Redesigning a minibinder against an Oligoflexus SRPBCC protein

The target is an SRPBCC domain-containing protein from Oligoflexus.

Target sequence: MVMPSMFQAEVQDSLVIQASKRQVFNTLLQWSTFPEWNPYITRIDGKPEVGQDINVVFFMGMGPRMPLRCKVLTADAQKTTLSWEYKAPLPWLYTAQHSFVIQEIHPGQCQITQKEAMQGLFACRLLGFLHGILRKRFQLMHAALRKQVKRSAA

Starting binder sequence: SEKERNRKFVDAFKAHKEQLKKDPENFEELRKLALDIVSAVFDGVGDEEAERKVKEKIENLSNDELRAAGDFFDRLYDLLKPFVP

Backbone model:
Amino acid sequence: MVMPSMFQAEVQDSLVIQASKRQVFNTLLQWSTFPEWNPYITRIDGKPEVGQDINVVFFMGMGPRMPLRCKVLTADAQKTTLSWEYKAPLPWLYTAQHSFVIQEIHPGQCQITQKEAMQGLFACRLLGFLHGILRKRFQLMHAALRKQVKRSAA
Amino acid sequence: SEKERNRKFVDAFKAHKEQLKKDPENFEELRKLALDIVSAVFDGVGDEEAERKVKEKIENLSNDELRAAGDFFDRLYDLLKPFVP
């Protein structure tokens, strides 16, 4: 049965980075460095392996850092994709898939796309308010990732 | 407006939260909170069947499920509060 559109939402942002997709993906997987440079996802505890439980801590720019228990859905070095899923204790209230896809445009130039796909009672009404805020958090993270990739190459 | 709806949501949550601080295992109050939140979510949507189905799910929650929903609502409130004056 297809859920009504009011129970589904999606937010995304993309940035072109002057680096190979391998360089960007490797930096994105260095979770131990996130507290030092990532303004949005400030910490991840766990391993980037399919099926692993991870603790993702995020910051929306105001208020508390919010820990979420997630499960890794994809972690593919060949396709340079990483994604995880959050399920609320009652999943029909809220579930979300958070993904990163890195696609090479030219040698030494790639595009990262970060996406949050949401389902459940709170997907649309809650996220309608937060769409602009969340997209700005993605944009800030992408700018910081671009800088961190450059530092890692040095 | 979406801003006004979010304020109503936060204000309704505050009212129930004060009672729940005094009696955290008041599952009747937790169910009322959940029903009020569903009403706020569907305000202005006009899908009476979807609203009825969700409210029926709330009516059938066990006490453990109500506690889990309450924990989720607490986290949601903490997330939203800084953005709603």
């Amino acid at each position: 049965m297809v859920m009504p559109s009011m129970f589904q939402a999606e937010v995304q942002d993309s940035l072109v980075i002057q680096a190979s997709k391998r360089q960007v993906f490797n930096t994105l997987l260095q979770w131990s460095t996130f507290p030092e440079w990532n303004p949005y996802i400030t910490r991840i505890d766990g391993k980037p392996e399919v099926g692993q439980d991870i603790n993702v801590v995020f910051f929306m720019g105001m208020g508390p850092r919010m820990p979420l228990r997630c499960k890794v859905l994809t972690a593919d070095a060949q396709k340079t994709t990483l994604s995880w899923e959050y399920k609320a204790p009652l999943p029909w209230l809220y579930t979300a898939q958070h993904s990163f896809v890195i696609q090479e445009i030219h040698p030494g130039q790639c595009q990262i796309t970060q996406k949050e796909a949401m389902q459940g009672l709170f997907a649309c009404r809650l996220l309608g308010f937060l769409h602009g805020i969340l997209r700005k958090r993605f944009q800030l993270m992408h700018a910081a990732l671009r800088k961190q990739v450059k530092r890692s190459a040095a | 407006s979406e801003k006004e709806r979010n304020r109503k949501f936060v204000d309704a949550f505050k009212a129930h939260k004060e009672q729940l601080k005094k009696d955290p295992e008041n599952f009747e109050e937790l169910r009322k909170l959940a029903l009020d939140i569903v009403s706020a979510v569907f305000d202005g949507v006009g899908d009476e069947e979807a609203e009825r189905k969700v409210k029926e799910k709330i009516e059938n929650l066990s006490n453990d499920e109500l506690r889990a929903a309450g924990d989720f609502f607490d986290r949601l409130y903490d997330l939203l509060k800084p953005f709603v004056p």

All structures and binding changes here are computed predictions, and none has been checked by experiment.

What do the substitutions F72L/D78S/L79H do to the starting binder?

Prediction: They are expected to reduce affinity sharply. Leu72 loses the phenylalanine's contact with target Tyr94, and His79 trades target Phe58 and Leu130 for Met66. Position 78 stays peripheral, so poorer hydrophobic packing at the other two sites is the likely cause.

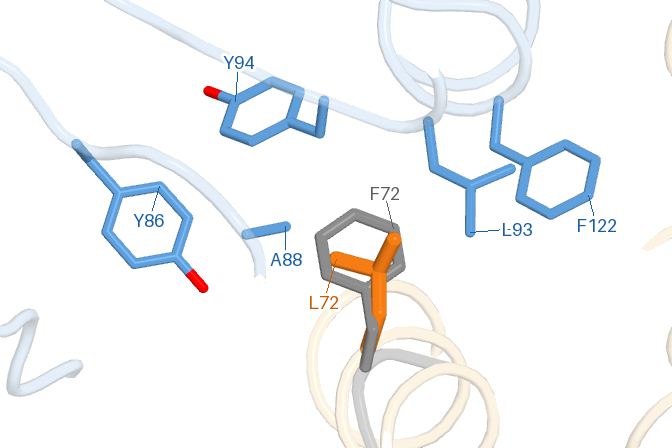
F72L beside target Tyr94 and Phe122, with the old side chain gray, the new one orange and target residues blue. Only one of the repeated predictions is pictured each time, with dashes for its possible hydrogen bonds; only those that persist from model to model count as bonds in the text.

How does N6F/F42M/L80D fare?

Prediction: It underperforms badly in silico, and no reliable complex emerges. In the parent sequence, Asn6 meets target Phe129, Phe42 meets target Met6 and Phe7, and Leu80 rests against target Leu126, Phe129 and Leu130. Burying a charged aspartate in that last patch is plausibly costly.

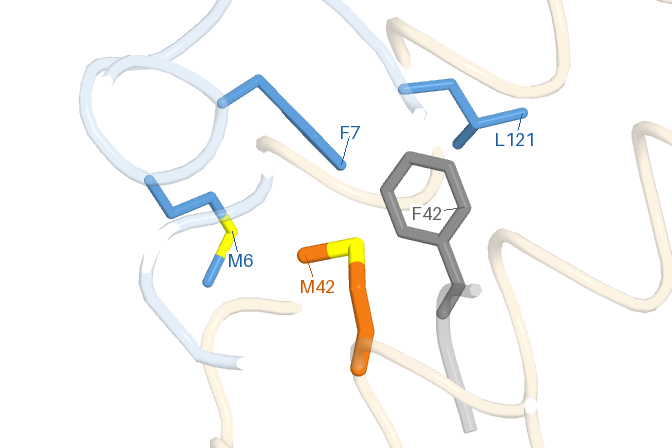
F42M near target Met6, Phe7 and Leu121.

What about V45L/V54I/E65N?

Prediction: This variant is predicted to be neutral, and the parent sequence stays. Leu45 and Asn65 keep their respective target partners, Met6 and Leu90, while Ile54 adds target Trp92 alongside Leu121. Binder Asp43 loses a backbone hydrogen bond to target Arg125. These modest changes may be tolerated, or may cancel out.

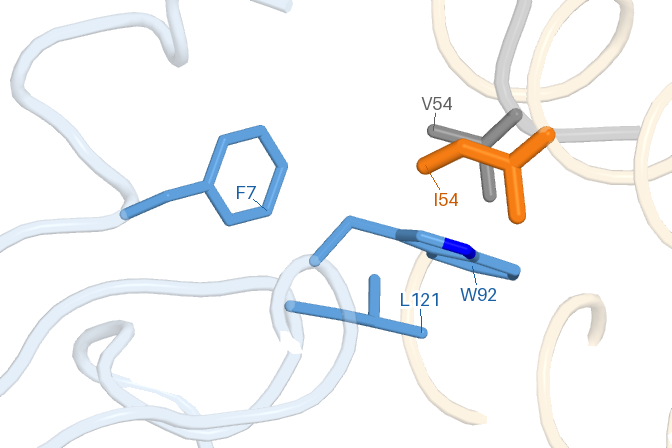
V54I with target Phe7, Trp92 and Leu121.

What happens with G44R/D78S/L80R?

Prediction: The variant is predicted to bind more weakly. Arg80 abandons the hydrophobic target patch that leucine covered. Arg44, in a binder loop, reaches target Arg125 and brings positive charges together. Either arginine could account for the decline.

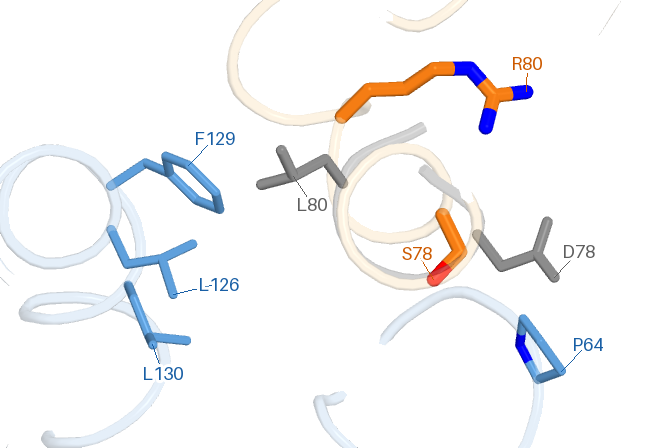
L80R and D78S with target Pro64, Leu126, Phe129 and Leu130.

How does E2K/F42M/K57E compare?

Prediction: It is predicted to be deleterious. Glu2 lay against target Phe129, whereas Lys2 sits near target Arg125, which may repel it. Met42 shifts from target Met6 and Phe7 to Leu121, and Glu57 keeps target Trp92 while adding Met1.

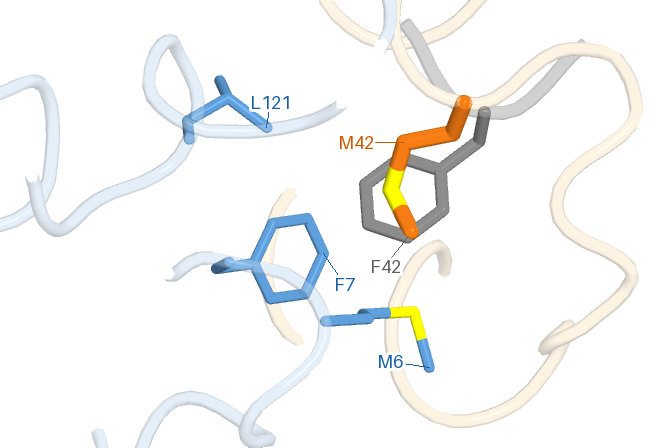
F42M among target Met6, Phe7 and Leu121.

What is the effect of L76M/L80V/F83Y?

Prediction: It is expected to enhance affinity, and it becomes the parent sequence. Tyr83, in the binder's tail, keeps its ring against target Met62, Phe129 and Ile133 and adds hydrogen bonds to the backbone of target Met60 and Met62. A hydroxyl can suit such a loop, where backbone groups are often unpaired. Binder Arg5 and Asn6 also gain hydrogen bonds to target Arg125. These gains may outweigh the losses, as Met76 lets go of target Phe122 and Val80 of target Leu126 and Leu130.

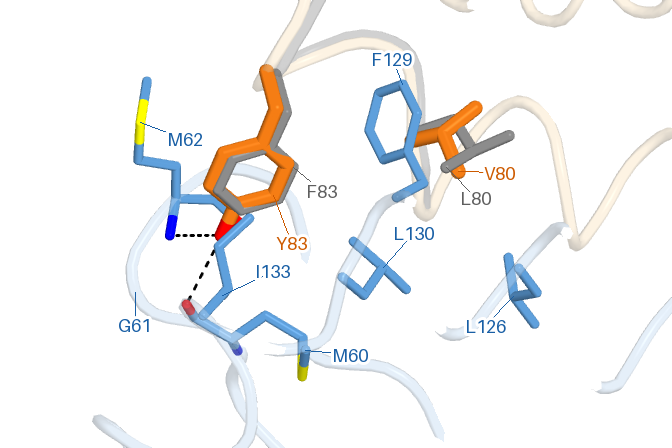
F83Y and L80V with target Met60, Met62, Phe129 and Ile133.

Where does R5Q/F9I/V38K lead?

Prediction: It underperforms the new parent sequence in silico. In the binder's first helix, Phe9 leaned on target Phe122 and Arg125, but the smaller Ile9 finds no lasting partner. Gln5 touches target Leu126 and loses the backbone hydrogen bond to Arg125, while Lys38 stays clear of the target. The first helix seems to lose part of its grip.

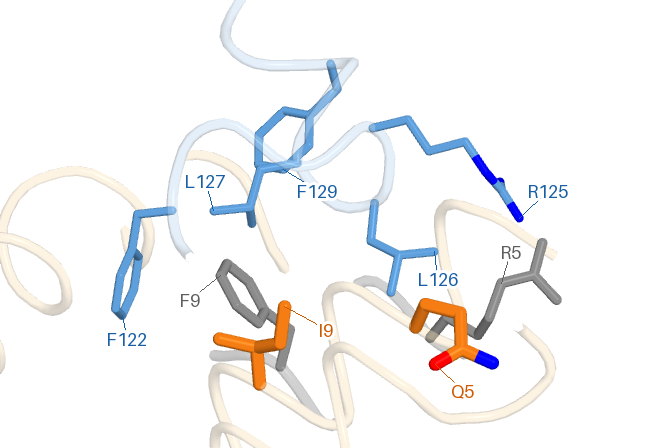
F9I and R5Q facing target Phe122, Arg125 and Leu126.

What does A68R/F72W/V80L do?

Prediction: The variant is predicted to bind more tightly, and all three substitutions, in the binder's fourth helix, carry forward. Arg68 hydrogen-bonds to the backbone of target Pro89, which alanine only grazed. Trp72 retains target Ala88, Leu93, Tyr94 and Phe122, adds Pro89 and Leu126, and hydrogen-bonds to Tyr86, as befits a larger ring carrying an NH donor. Leu80 recovers target Leu126 and Leu130. Each could contribute.

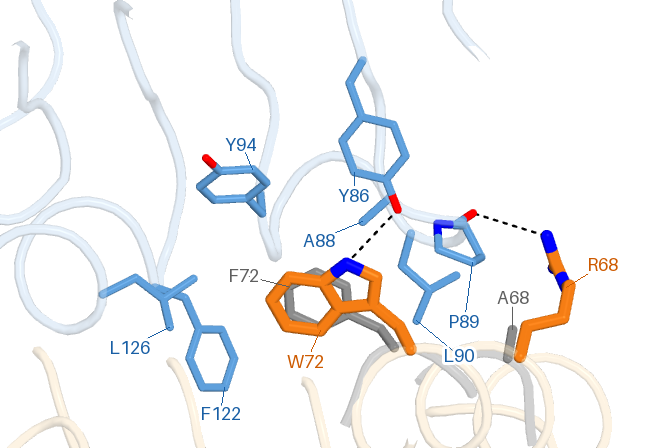
F72W and A68R with target Tyr86, Pro89, Tyr94 and Phe122.

How does the binder respond to E2D/N6G/E65D?

Prediction: Affinity is expected to fall. Gly6 loses asparagine's hydrogen bond to target Arg125 and only brushes Phe129, and glycine may also loosen the helix. Asp2 settles against target Gly128 and Phe129, apparently without compensating, while Asp65 stays on target Leu90.

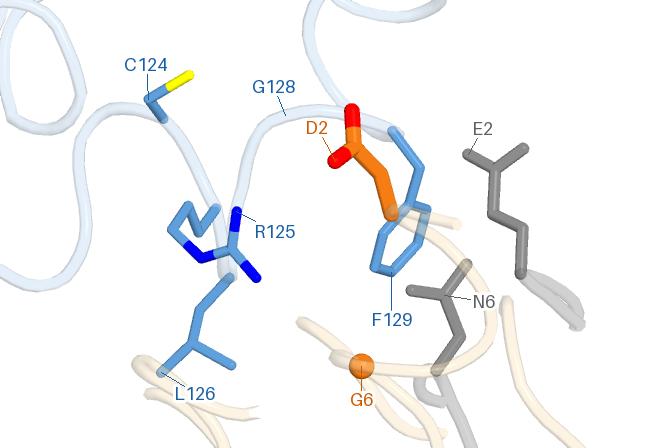
E2D and N6G near target Arg125, Gly128 and Phe129, with the old binder overlaid on the new pose.

What comes of D47N/L80V/P82L?

Prediction: Binding is predicted to weaken. Val80 again falls short of target Leu126 and Leu130. Leu82 loses proline's snug fit against target Met62 and Gly63, although Asn47 engages target Met6 more closely. This hints that the earlier gain with Val80 came from its accompanying substitutions.

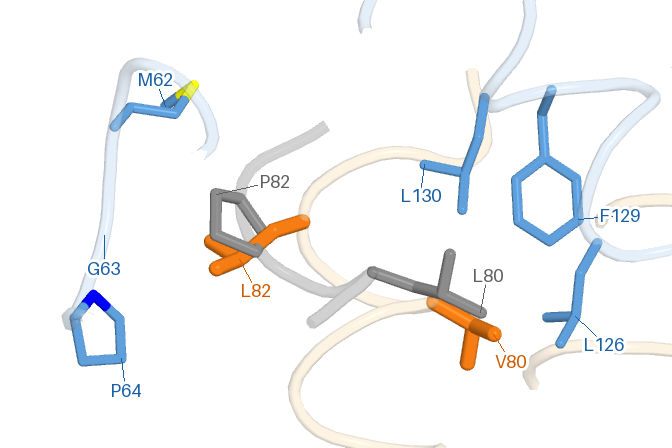
L80V and P82L with target Met62, Gly63, Leu126 and Leu130.

And E2Q/L80K/P82F?

Prediction: This set is predicted to be strongly deleterious. Neither Gln2 nor Lys80 holds on to the target, and binder Asn6 loses its hydrogen bond to target Arg125. Phe82 finds target Met60, Met62, Leu130 and Ile133, but that new packing apparently cannot offset the losses.

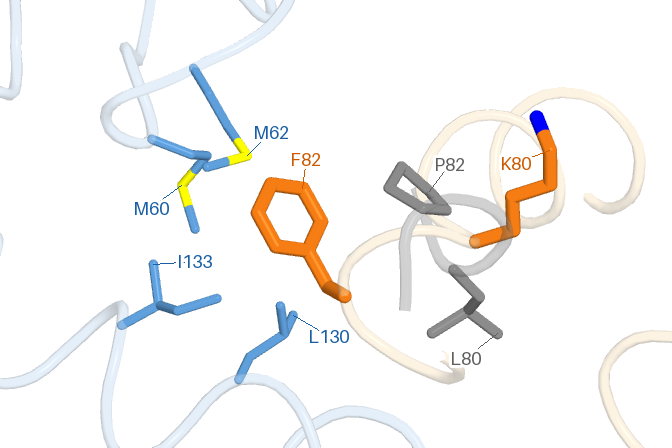
P82F and L80K near target Met60, Met62, Leu130 and Ile133, with the old binder overlaid on the new pose.

How does F9K/K57Y/M76Y perform?

Prediction: It falls far behind in silico, with no dependable binding arrangement to inspect. In the parent sequence, Phe9 and Met76 both touch target Leu126, and Lys57 lies against target Trp92. A charge at position 9 or extra bulk at 76 could disrupt the hydrophobic center of the interface.

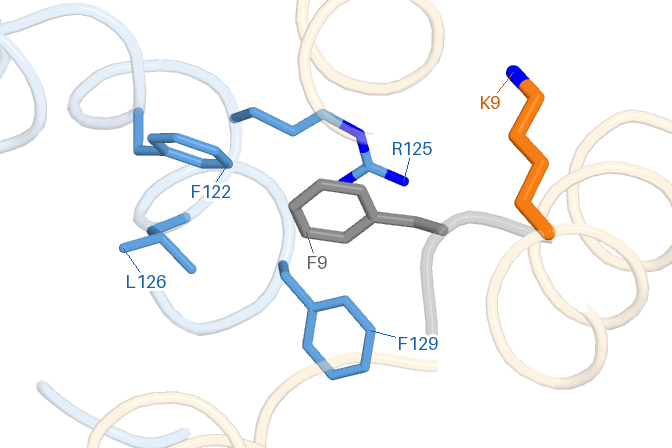
F9K near target Phe122, Arg125 and Leu126, with the variant overlaid on the parent's pose.

What follows from W72F/R75Q/Y83F?

Prediction: The substitutions are expected to reduce affinity. Both phenylalanines keep much of the packing, but Phe72 cannot hydrogen-bond to target Tyr86, nor Phe83 to the backbone of target Met60 and Met62. Gln75 preserves arginine's contacts with target Met66 and Pro67, which points toward the aromatic changes as the likelier cause.

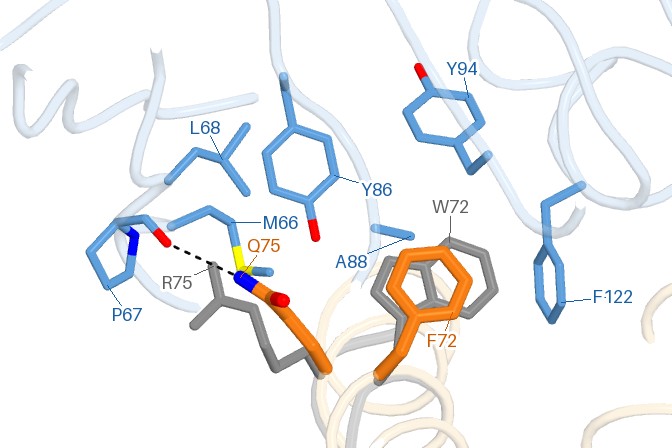
W72F and R75Q with target Met66, Pro67 and Tyr86.

What is the outcome of E65I/W72K/L80R?

Prediction: Far weaker binding is predicted, and the binder cannot be placed with confidence. Glu65 previously touched target Leu90, while Trp72 and Leu80 covered hydrophobic surface around target Leu126. Putting charges at both of the latter positions probably does most of the damage.

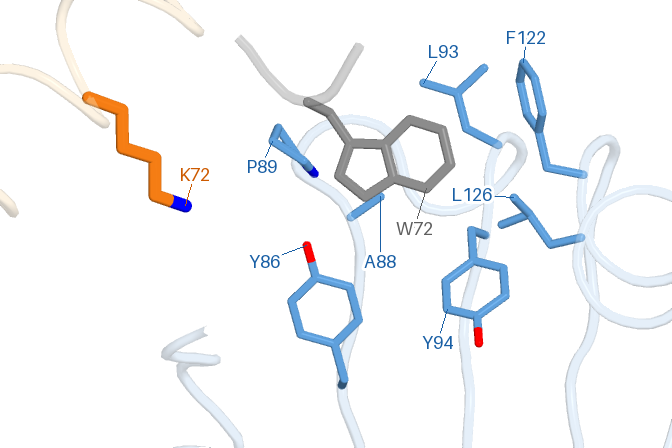
W72K near target Tyr86, Tyr94 and Phe122, with the variant overlaid on the parent's pose.

How about F9Q/F13Y/V45W?

Prediction: It underperforms severely in silico and yields no trustworthy complex. The parent's Phe9 and Phe13 both contact target Phe122, which may disfavor more polar neighbors. Tryptophan could also crowd the spot where binder Val45 meets target Met6.

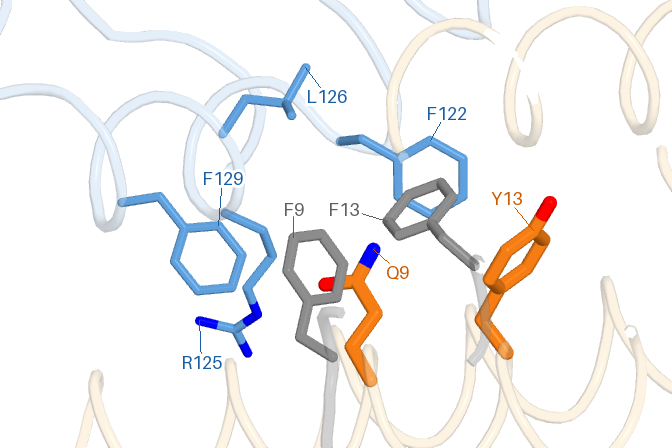
F9Q and F13Y with target Phe122, Arg125 and Leu126.

What does R68A/W72F/R75M change?

Prediction: It is predicted to be deleterious. All three positions still touch the target, with Met75 reaching target Met66, Leu68 and Tyr86. However, their hydrogen bonds to target Tyr86 and the backbone of Pro89 and Pro67 disappear. Nonpolar contact alone seems a poorer match for this region.

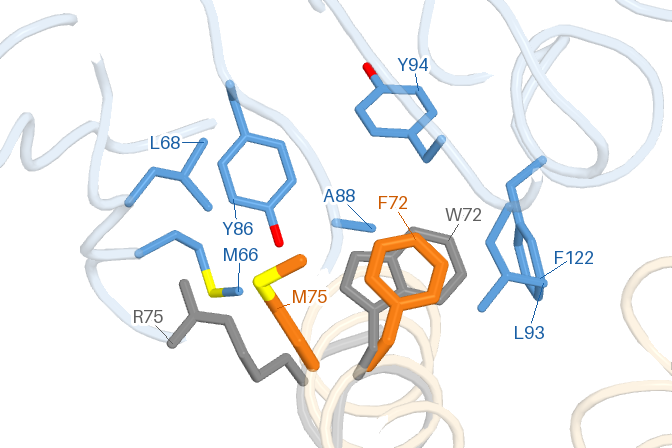
W72F and R75M with target Met66, Leu68 and Tyr86.

Where does F9Y/V41Q/R68V land?

Prediction: A large drop in affinity is expected. Tyr9 retains only target Phe122, and Val68 exchanges the hydrogen bond to target Pro89 for nonpolar contact. In the binder's second helix, Gln41 loses valine's hold on target Leu121 and Phe122, a greasy surface that probably suits an amide poorly.

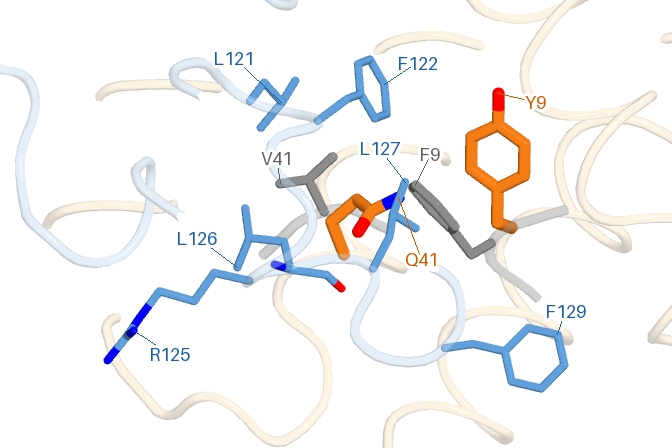
V41Q and F9Y beside target Leu121, Phe122 and Leu126.

What results from D47E/L61P/Y83F?

Prediction: The variant is predicted to bind much more weakly. Phe83 forfeits tyrosine's hydrogen bonds to the target backbone, Glu47 has no stable partner, and Pro61 still touches target Leu90. Those local changes do not clearly explain so large a drop. Binder Val41 and Phe42 also leave target Leu121, suggesting a wider shift, perhaps caused by the rigid proline.

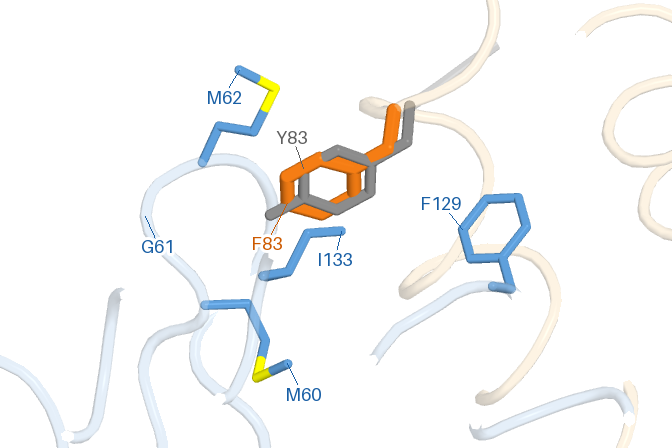
Y83F with target Met60, Met62, Phe129 and Ile133.

How does I58Y/F73W/Y83L do?

Prediction: It underperforms by a wide margin in silico. Leu83 keeps tyrosine's packing partners but none of its hydrogen bonds. Tyr58 adds target Leu121 to Trp92, and Trp73 stays on target Phe122. Their bulk may disturb the fit, since binder Leu79 loses target Phe58 and binder Leu80 loses target Leu130.

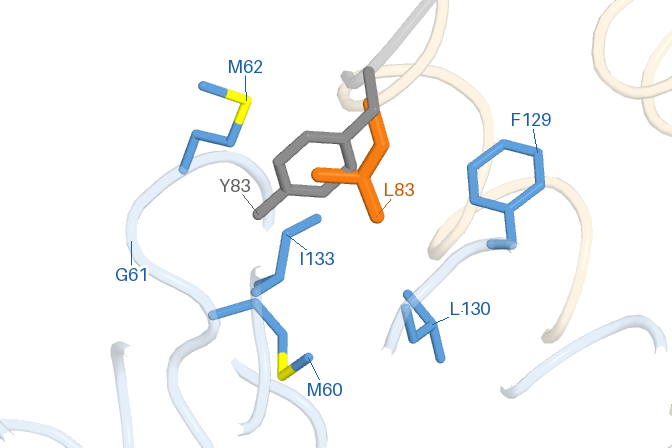
Y83L with target Met60, Met62, Phe129 and Ile133.

The best design overall carries A68R/F72W/L76M/F83Y, with Leu80 restored, and is predicted to bind much more tightly than the starting binder, through a confidently modelled interface.

Final binder sequence: SEKERNRKFVDAFKAHKEQLKKDPENFEELRKLALDIVSAVFDGVGDEEAERKVKEKIENLSNDELRRAGDWFDRMYDLLKPYVP

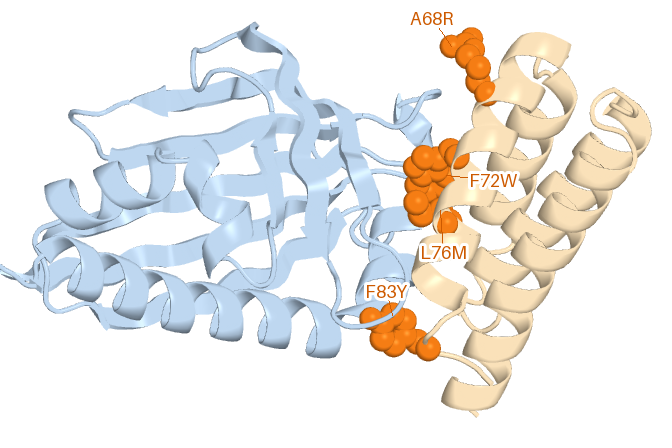
The final complex, with the target pale blue, the binder pale orange and side chains that differ from the start as orange spheres.

The predictions favor a binder that covers the target's hydrophobic stretch of Leu121, Phe122, Leu126, Phe129 and Leu130 with nonpolar side chains. On the binder, that means phenylalanine at 9 and 13, valine at 41, methionine or leucine at 76, and leucine at 79 and 80. Because substitutions always come in groups, these preferences are inferences.

Around that center, the predictions favor hydrogen-bonding side chains: binder Trp72 for target Tyr86, binder Tyr83 for the backbone of target Met60 and Met62, binder Arg68 and Arg75 for the backbone of target Pro89 and Pro67, and binder Asn6 for target Arg125. They argue against charges at binder positions 9, 72 and 80, polar replacements at 41 and 79, added positive charge near target Arg125, and exchanging the binder's Trp72 or Tyr83 for side chains that pack but cannot hydrogen-bond.